Q: What is the target, and where is the binding site?

A: It is a Cupin 2 conserved barrel domain-containing protein from Bacteroidia. A nanobody is modelled against its N-terminal segment and neighbouring strands and loops. All structures and binding outcomes here are computed, not measured.

Q: Here is the target: MKGELNSKILVNRPDKQVVLTIIHKDTEIDSFQSDDSVTLFVVGGKLKLHTRKESIILKEGQLLKLHKKVNYSFTTWKETVFLLTIVNR

And the starting nanobody: QVQLVESGGGLVQAGGSLRLSCAASGATSRLNMMTWFRQAPGKEREFVAAVQLIAGLTTYLPSVKGRFTISRDNAKNTVYLQMSSLKPEDTAVYYCGGKDINSNVFSDEDDYWGQGTQVTVSS

Predicted complex (target, then binder):
Amino acid sequence: MKGELNSKILVNRPDKQVVLTIIHKDTEIDSFQSDDSVTLFVVGGKLKLHTRKESIILKEGQLLKLHKKVNYSFTTWKETVFLLTIVNR
Amino acid sequence: QVQLVESGGGLVQAGGSLRLSCAASGATSRLNMMTWFRQAPGKEREFVAAVQLIAGLTTYLPSVKGRFTISRDNAKNTVYLQMSSLKPEDTAVYYCGGKDINSNVFSDEDDYWGQGTQVTVSS
């Protein structure tokens, strides 16, 4: 038995983090919010991002810059791999 | 090289609340993720909630979503599980697990484990 997501830290500098995340089919990431500059890049699979106002679908190869201080939840239809790039300045 | 210590368990009436803590010590910069599991007598260990310690991504067992909240305090190297609206079926030993930054991203097993803390919910 394991958790619903796995991750790998690719870069961990004071001003920049890059986190690879693998989530299983039909998984929900409940909450993500950041004061930093965040981009999300889908390496494989398909990811649905939800806010209070809207939803956005990202397919393999697509990138989105997330709005600061907005709460997102993420859902999938299949195993999905994505990168979060977080810049803290 | 990383030690995990759970606390906060106890006996509580149904509908009540508890906050569990998992304090990490040692080489804590090596922690990638922390996860709460639980195990009731005669049952297999069950995933409850997880948090990725850099990005803050969280996920939950569906049956506890809305009732349990995982959170972290990076300054204290501690992860919390706030449990509310507790039910007798939540009775279990709760374990904190941690994944090392060098762990295989496809691995099903955590690298570090605490000793567990008992939660008992009476009707």
């Amino acid at each position: 038995m394991k958790g619903e997501l796995n991750s790998k830290i690719l870069v961990n500098r004071p001003d920049k983090q890059v986190v690879l995340t693998i989530i299983h089919k039909d998984t929900e990431i409940d909450s993500f919010q950041s004061d930093d500059s965040v981009t999300l890049f889908v390496v494989g699979g398909k990811l649905k991002l939800h806010t209070r106002k809207e939803s956005i679908i990202l397919k393999e190869g697509q990138l989105l810059k997330l709005h600061k201080k907005v709460n997102y939840s993420f859902t999938t239809w299949k195993e999905t791999v994505f990168l979060l790039t977080i810049v803290n300045r | 090289q990383v030690q995990l210590v759970e606390s906060g368990g106890g006996l509580v009436q149904a509908g009540g609340s508890l906050r569990l803590s998992c304090a990490a010590s040692g080489a804590t910069s090596r922690l990638n993720m922390m996860t709460w599991f639980r195990q009731a007598p005669g049952k297999e260990r069950e995933f409850v909630a997880a948090v990725q310690l850099i990005a803050g991504l969280t996920t939950y067992l569906p049956s506890v979503k809305g009732r349990f909240t995982i959170s972290r305090d990076n300054a204290k190297n501690t992860v919390y599980l706030q449990m509310s609206s507790l039910k007798p079926e939540d009775t279990a030993v709760y374990y904190c697990g941690g994944k090392d930054i060098n762990s295989n991203v496809f691995s099903d097993e955590d690298d570090y484990w605490g000793q567990g803390t008992q939660v008992t919910v009476s009707s």

How do I follow the mutations?

A: Each step mutates the template, meaning the best design so far. Numbering is sequential along each chain, with no antibody scheme. Residues are the nanobody's unless I assign them to the target.

Q: Suppose I drop threonine in place of Lys99 from the panel. Am I missing a better binder?

A: No, predicted binding declines. In CDR3, Lys99 grazes target Asn6, while threonine grazes target Lys2. Val105 also loses its packing against target Asn6, so the shorter side chain may unsettle the loop.

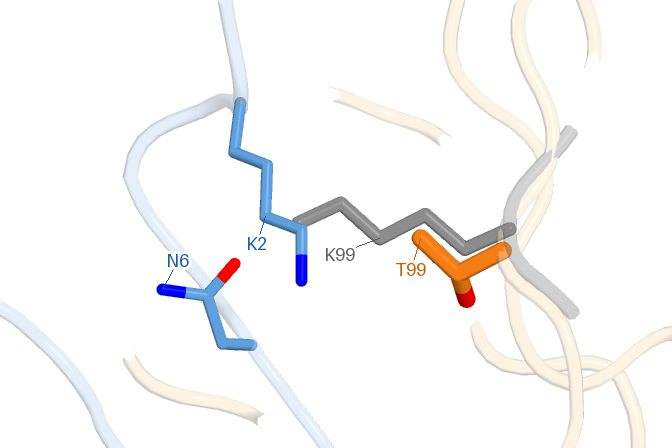
Threonine in place of Lys99 near target Lys2 and Asn6, with the old side chain gray, the new one orange and target residues blue. Here and below, any dashes link polar atoms that lie close in one sampled model; the text goes by what most predictions agree on, which may be fewer bonds.

Q: Could serine in place of Asn104 cost the binder some grip?

A: No, the modelled grip stays about as before. Neither side chain at this CDR3 position touches the target steadily, which probably explains the tolerance. The template keeps asparagine.

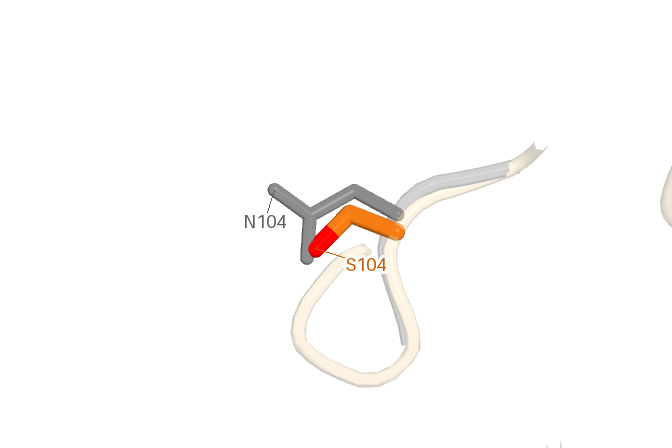
Serine in place of Asn104, with no target residue close enough to draw.

Q: With tyrosine in place of Gln52 and valine in place of Thr59, would binding suffer?

A: Yes, predicted binding suffers badly. In the template's CDR2, Gln52 rests against target Val19, and Thr59 hydrogen-bonds to the backbone of target Glu28. The mutant cannot be placed reliably, so its contacts offer no explanation.

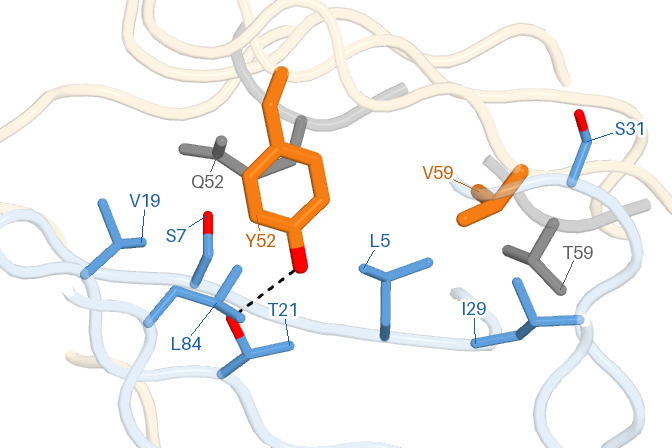
Tyrosine in place of Gln52 and valine in place of Thr59, near target Leu5, Val19 and Ile29.

Q: With proline in place of Leu57 and serine in place of Thr59, is the binder stronger or weaker?

A: Weaker, by prediction. Leu57 fills a largely hydrophobic patch of target Thr21, Ile29, Phe32, Phe82 and Leu84, of which proline reaches only Ile29 and Phe32. Serine still hydrogen-bonds to the target backbone. Lost packing is a plausible cause, though the mutations are not separated.

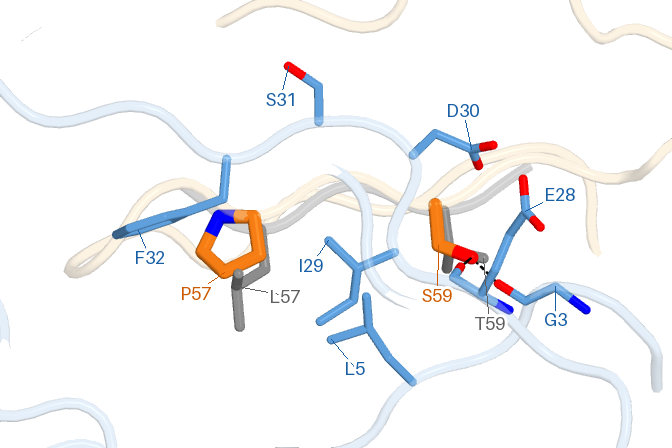
Proline in place of Leu57 and serine in place of Thr59, near target Gly3, Ile29 and Phe32.

Q: If I skip proline in place of Gln52 with phenylalanine in place of Leu57, do I miss a better binder?

A: No, expected binding falls steeply. The original residues cover target Val19 and the hydrophobic patch, while the mutant has no dependable docking position. Proline might distort CDR2, or phenylalanine crowd the patch, but that is conjecture.

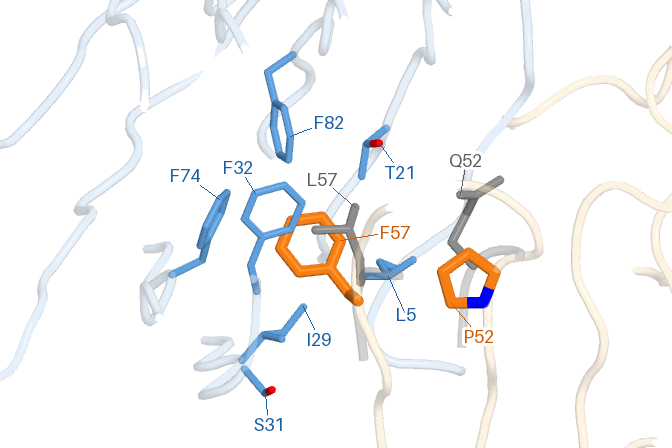
Proline in place of Gln52 and phenylalanine in place of Leu57, near target Thr21, Phe32 and Phe82.

Q: Could tyrosine in place of Asn32, with glutamate in place of Asp108, loosen the grip?

A: Yes, the computed grip loosens. Asn32 in CDR1 hydrogen-bonds to both backbone and side chain of target Ser7; tyrosine packs there but keeps only the backbone bond. Glutamate gives up Asp108's contact with target Lys2 and merely brushes target Met1. Either change could be responsible.

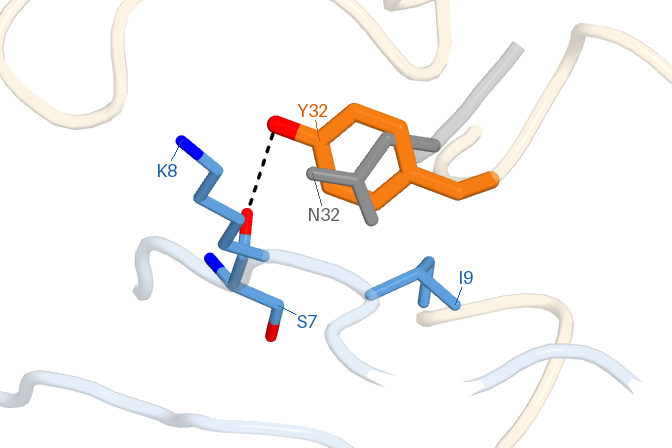
Tyrosine in place of Asn32, near target Ser7, Lys8 and Ile9.

Q: Would binding suffer with tyrosine in place of Phe106?

A: No, it is predicted to hold about steady. Both rings lie against target Ile22, and the added hydroxyl finds no target partner. The template keeps phenylalanine in this CDR3 position.

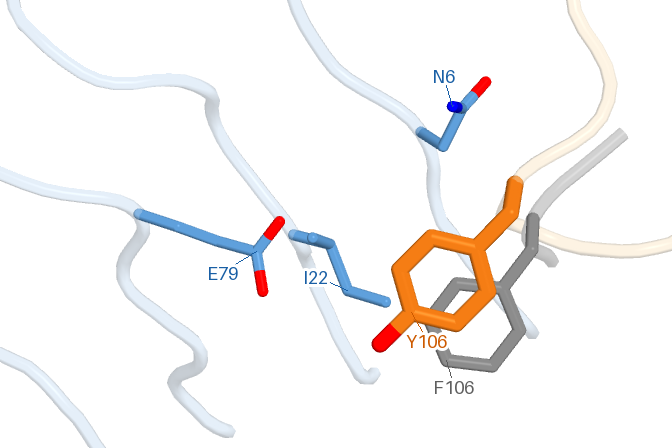
Tyrosine in place of Phe106, near target Asn6, Ile22 and Glu79.

Q: Would you call isoleucine in place of Gln52 stronger or weaker?

A: Weaker in the model. The side chain's contact shifts from target Val19 to target Leu5 and Ser7. Meanwhile Ile54 loses target Val19 and Leu57 loses target Thr21, suggesting that the branched residue displaces its CDR2 neighbours.

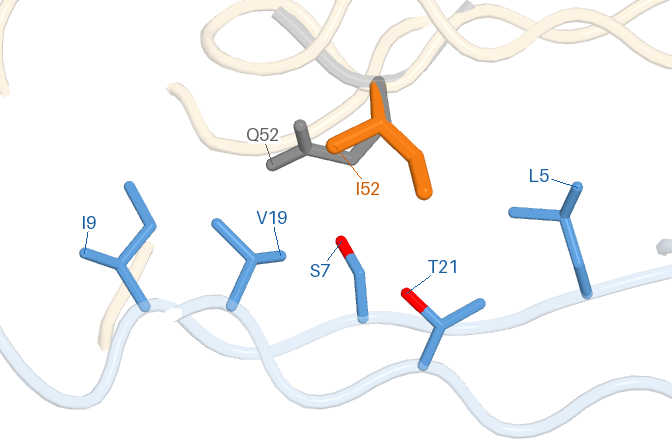
Isoleucine in place of Gln52, near target Leu5, Ser7, Val19 and Thr21.

Q: If I drop valine in place of Ile54 with tyrosine in place of Asp108, do I miss a better binder?

A: Yes, keep the pair; predicted binding improves, and this becomes the template. Valine retains isoleucine's contacts with target Ile9, Gln17 and Val19. Where aspartate meets target Lys2, tyrosine lies against target Glu4, Asn6 and His24, hydrogen-bonding to the histidine. That broader contact may help, but neither mutation is tested alone.

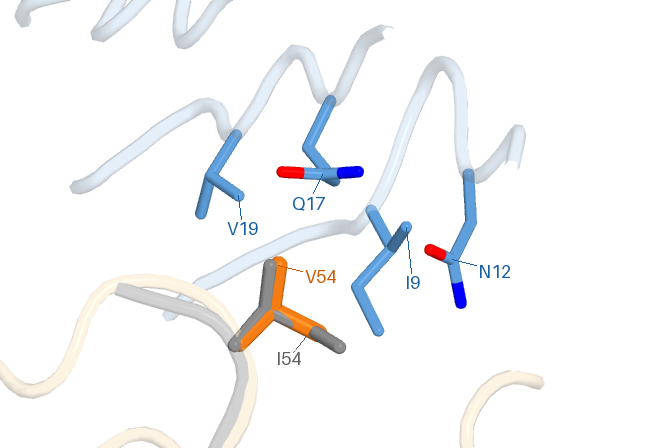
Valine in place of Ile54, near target Ile9, Asn12, Gln17 and Val19.

Q: Could glutamine in place of Leu57 cost some grip?

A: Yes, the predicted grip loosens. Glutamine hydrogen-bonds to target Thr21 but loses leucine's contact with target Phe82. The bond probably fails to repay the cost of burying a polar amide among hydrophobic side chains.

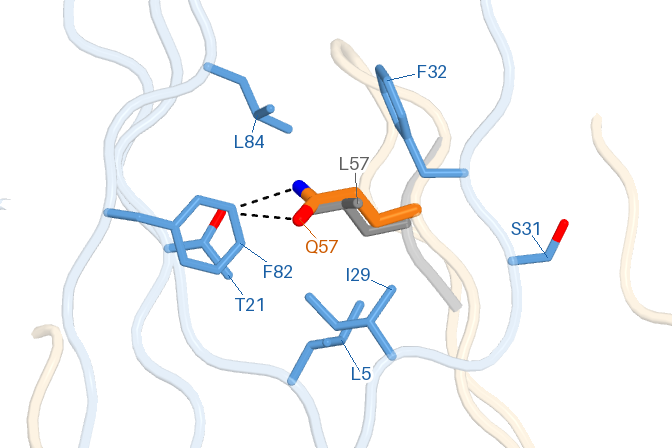
Glutamine in place of Leu57, near target Thr21, Ile29, Phe32, Phe82 and Leu84.

Q: With proline in place of Ala55, would binding suffer?

A: Yes, severely, according to the prediction. Alanine in CDR2 only skims target Val19, Phe32, Leu84 and Ile86. Proline packs against the last three, yet Asn32 loses a hydrogen bond to target Ser7, Gln52 leaves target Val19 and Leu57 leaves target Thr21. Its rigid ring may reshape the loop.

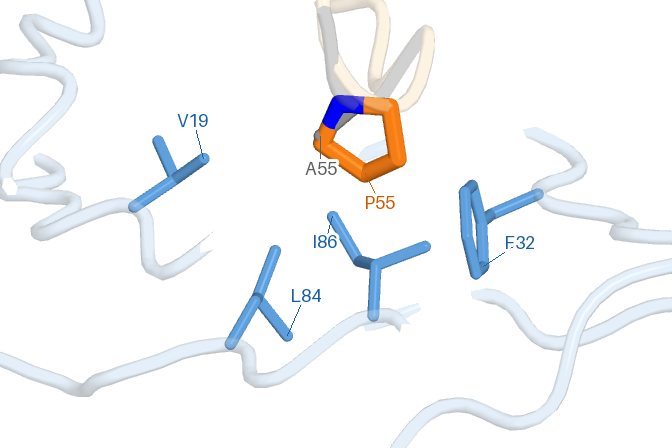
Proline in place of Ala55, near target Val19, Phe32, Leu84 and Ile86.

Q: Does glycine in place of Val105 give a stronger or weaker binder?

A: A weaker one, as modelled. Glycine preserves this CDR3 position's backbone hydrogen bond to target Asn6 but loses valine's packing against target Asn6, Ser7, Lys8 and Ile22. That loss, perhaps with added flexibility, is the likely cost.

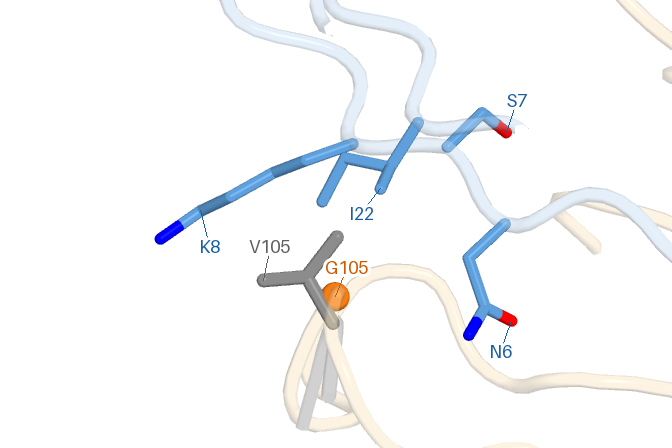
Glycine in place of Val105, near target Asn6, Ser7, Lys8 and Ile22.

Q: Would leaving out valine in place of Thr59 with phenylalanine in place of Tyr108 mean missing a better binder?

A: No, predicted binding drops sharply. Each mutation removes a hydroxyl and its hydrogen bond: Thr59's to the backbone of target Gly3, and Tyr108's to target His24. Valine keeps its packing and phenylalanine packs more widely, so the polar contacts may matter, though their shares are unclear.

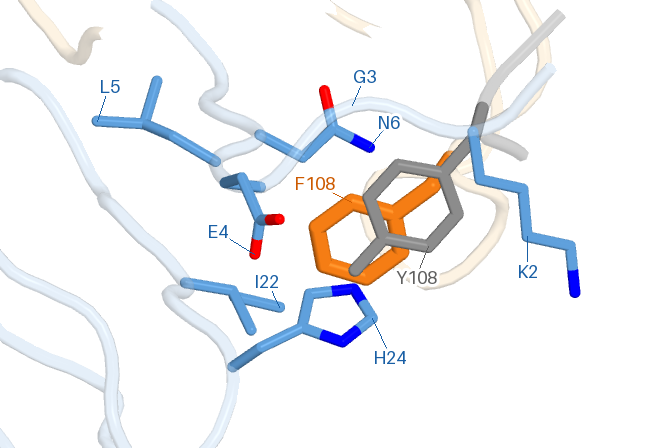
Phenylalanine in place of Tyr108, near target Glu4, Asn6, Ile22 and His24.

Q: Could valine in place of Ala55 weaken the grip?

A: No, the computed grip is much the same. Valine settles against target Val19, Leu84 and Ile86, which alanine hardly reaches. There seems to be room for modest bulk but little reward, and the template keeps alanine.

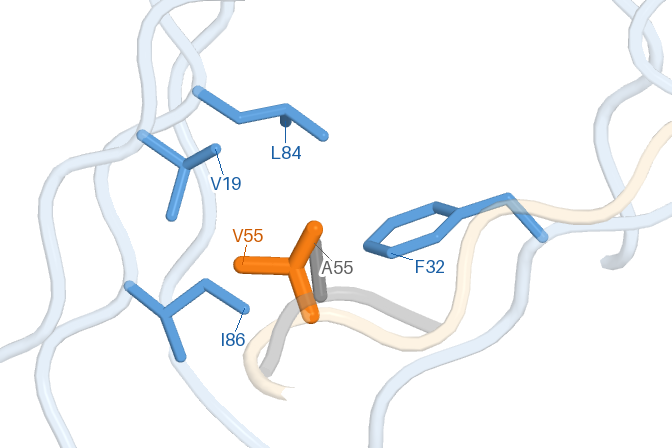
Valine in place of Ala55, near target Val19, Phe32, Leu84 and Ile86.

Q: On the current template, would binding suffer with isoleucine in place of Gln52?

A: Yes, the predicted loss is large. Glutamine touches target Ser7 and Val19, whereas isoleucine touches target Leu5, Ser7 and Thr21. Again position 54 loses target Val19 and Leu57 loses target Thr21, supporting the idea that glutamine helps seat CDR2.

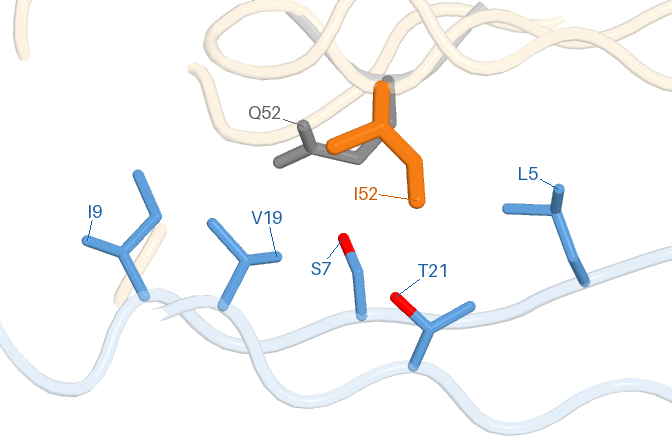
Isoleucine in place of Gln52, near target Leu5, Ser7, Val19 and Thr21.

Q: Take tyrosine in place of Lys99 and aspartate in place of Phe106. Stronger or weaker?

A: Far weaker, by prediction. Tyrosine trades lysine's light touch on target Asn6 for packing against target Lys2, and aspartate loses the ring's contact with target Ile22. Met33, Gln52 and Thr59 also lose contacts, suggesting a wider shift that cannot be pinned on either mutation.

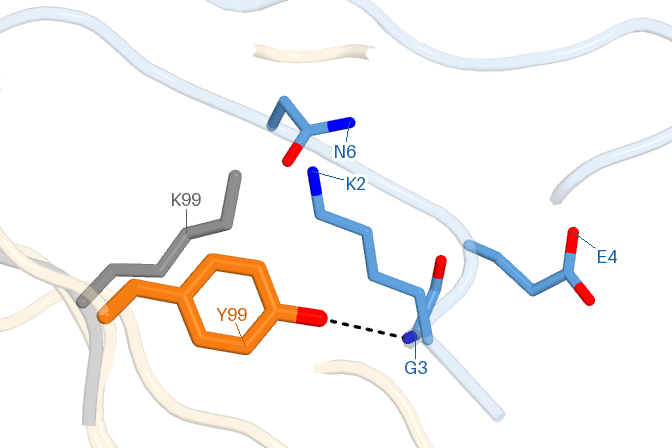
Tyrosine in place of Lys99, near target Lys2, Gly3, Glu4 and Asn6.

Q: If I pass over serine in place of Thr58, do I miss a better binder?

A: No, expected binding is about the same, and threonine stays. Both residues hydrogen-bond backbone to backbone with target Asp30, so the methyl group at this CDR2 position appears dispensable.

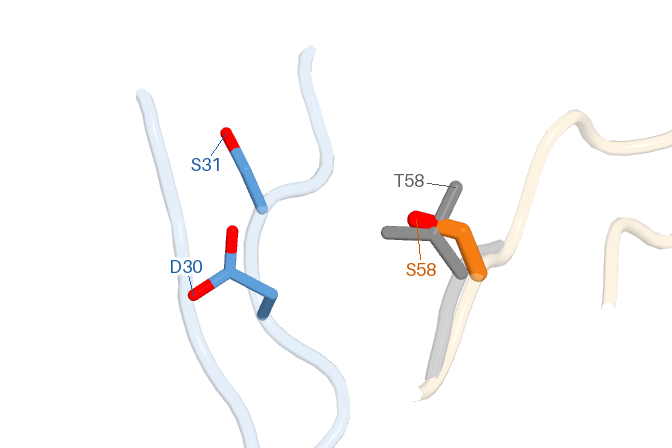
Serine in place of Thr58, near target Asp30 and Ser31.

Q: Could isoleucine in place of Met33 cost the binder some grip?

A: No, the predicted grip tightens, and this becomes the template. Both CDR1 side chains pack against target Leu5 and Asn6. Elsewhere, Ala55 gains packing against target Val19 and Lys99 against target Asn6, while Phe106 leaves target Ile22. The less flexible isoleucine may seat the loops better, but its own contacts do not explain the gain.

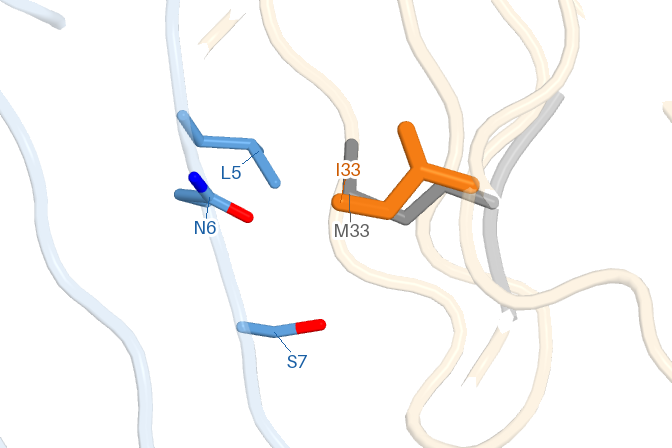
Isoleucine in place of Met33, near target Leu5, Asn6 and Ser7.

Q: Which design is best overall?

A: The one with isoleucine in place of Met33, valine in place of Ile54 and tyrosine in place of Asp108. It is predicted to bind far better than the start, with a confidently modelled interface.

Its sequence is: QVQLVESGGGLVQAGGSLRLSCAASGATSRLNIMTWFRQAPGKEREFVAAVQLVAGLTTYLPSVKGRFTISRDNAKNTVYLQMSSLKPEDTAVYYCGGKDINSNVFSYEDDYWGQGTQVTVSS

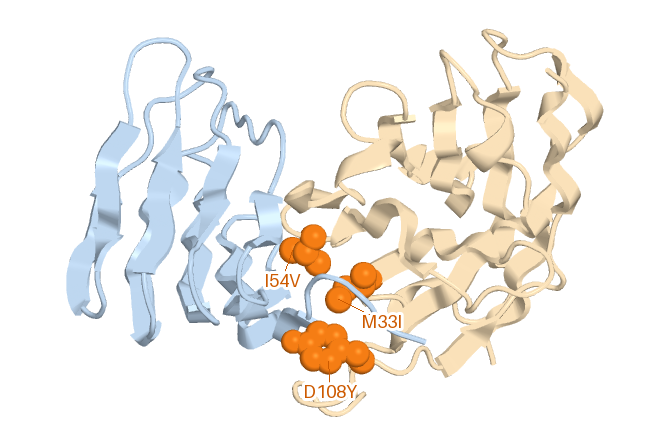
The final complex, with the target pale blue, the binder pale orange and side chains that differ from the start as orange spheres.

Q: What does this target want from a binder?

A: The predictions favor leucine at 57 in the hydrophobic patch around target Ile29 and Phe82, glutamine at 52 beside target Val19, isoleucine at 33 against target Leu5, and valine at 105 against target Ser7 and Ile22. Less directly, paired mutations support asparagine at 32, threonine at 59, and valine at 54 together with tyrosine at 108. That tyrosine still packs against target His24 in the final model, although the hydrogen bond is absent.

Conservative changes at 55, 58, 104 and 106 make little predicted difference. The predictions disfavor proline in CDR2, isoleucine at 52, a polar amide at 57, threonine at 99 and glycine at 105. They also caution against gaining local contacts at the expense of those that neighbouring residues already make.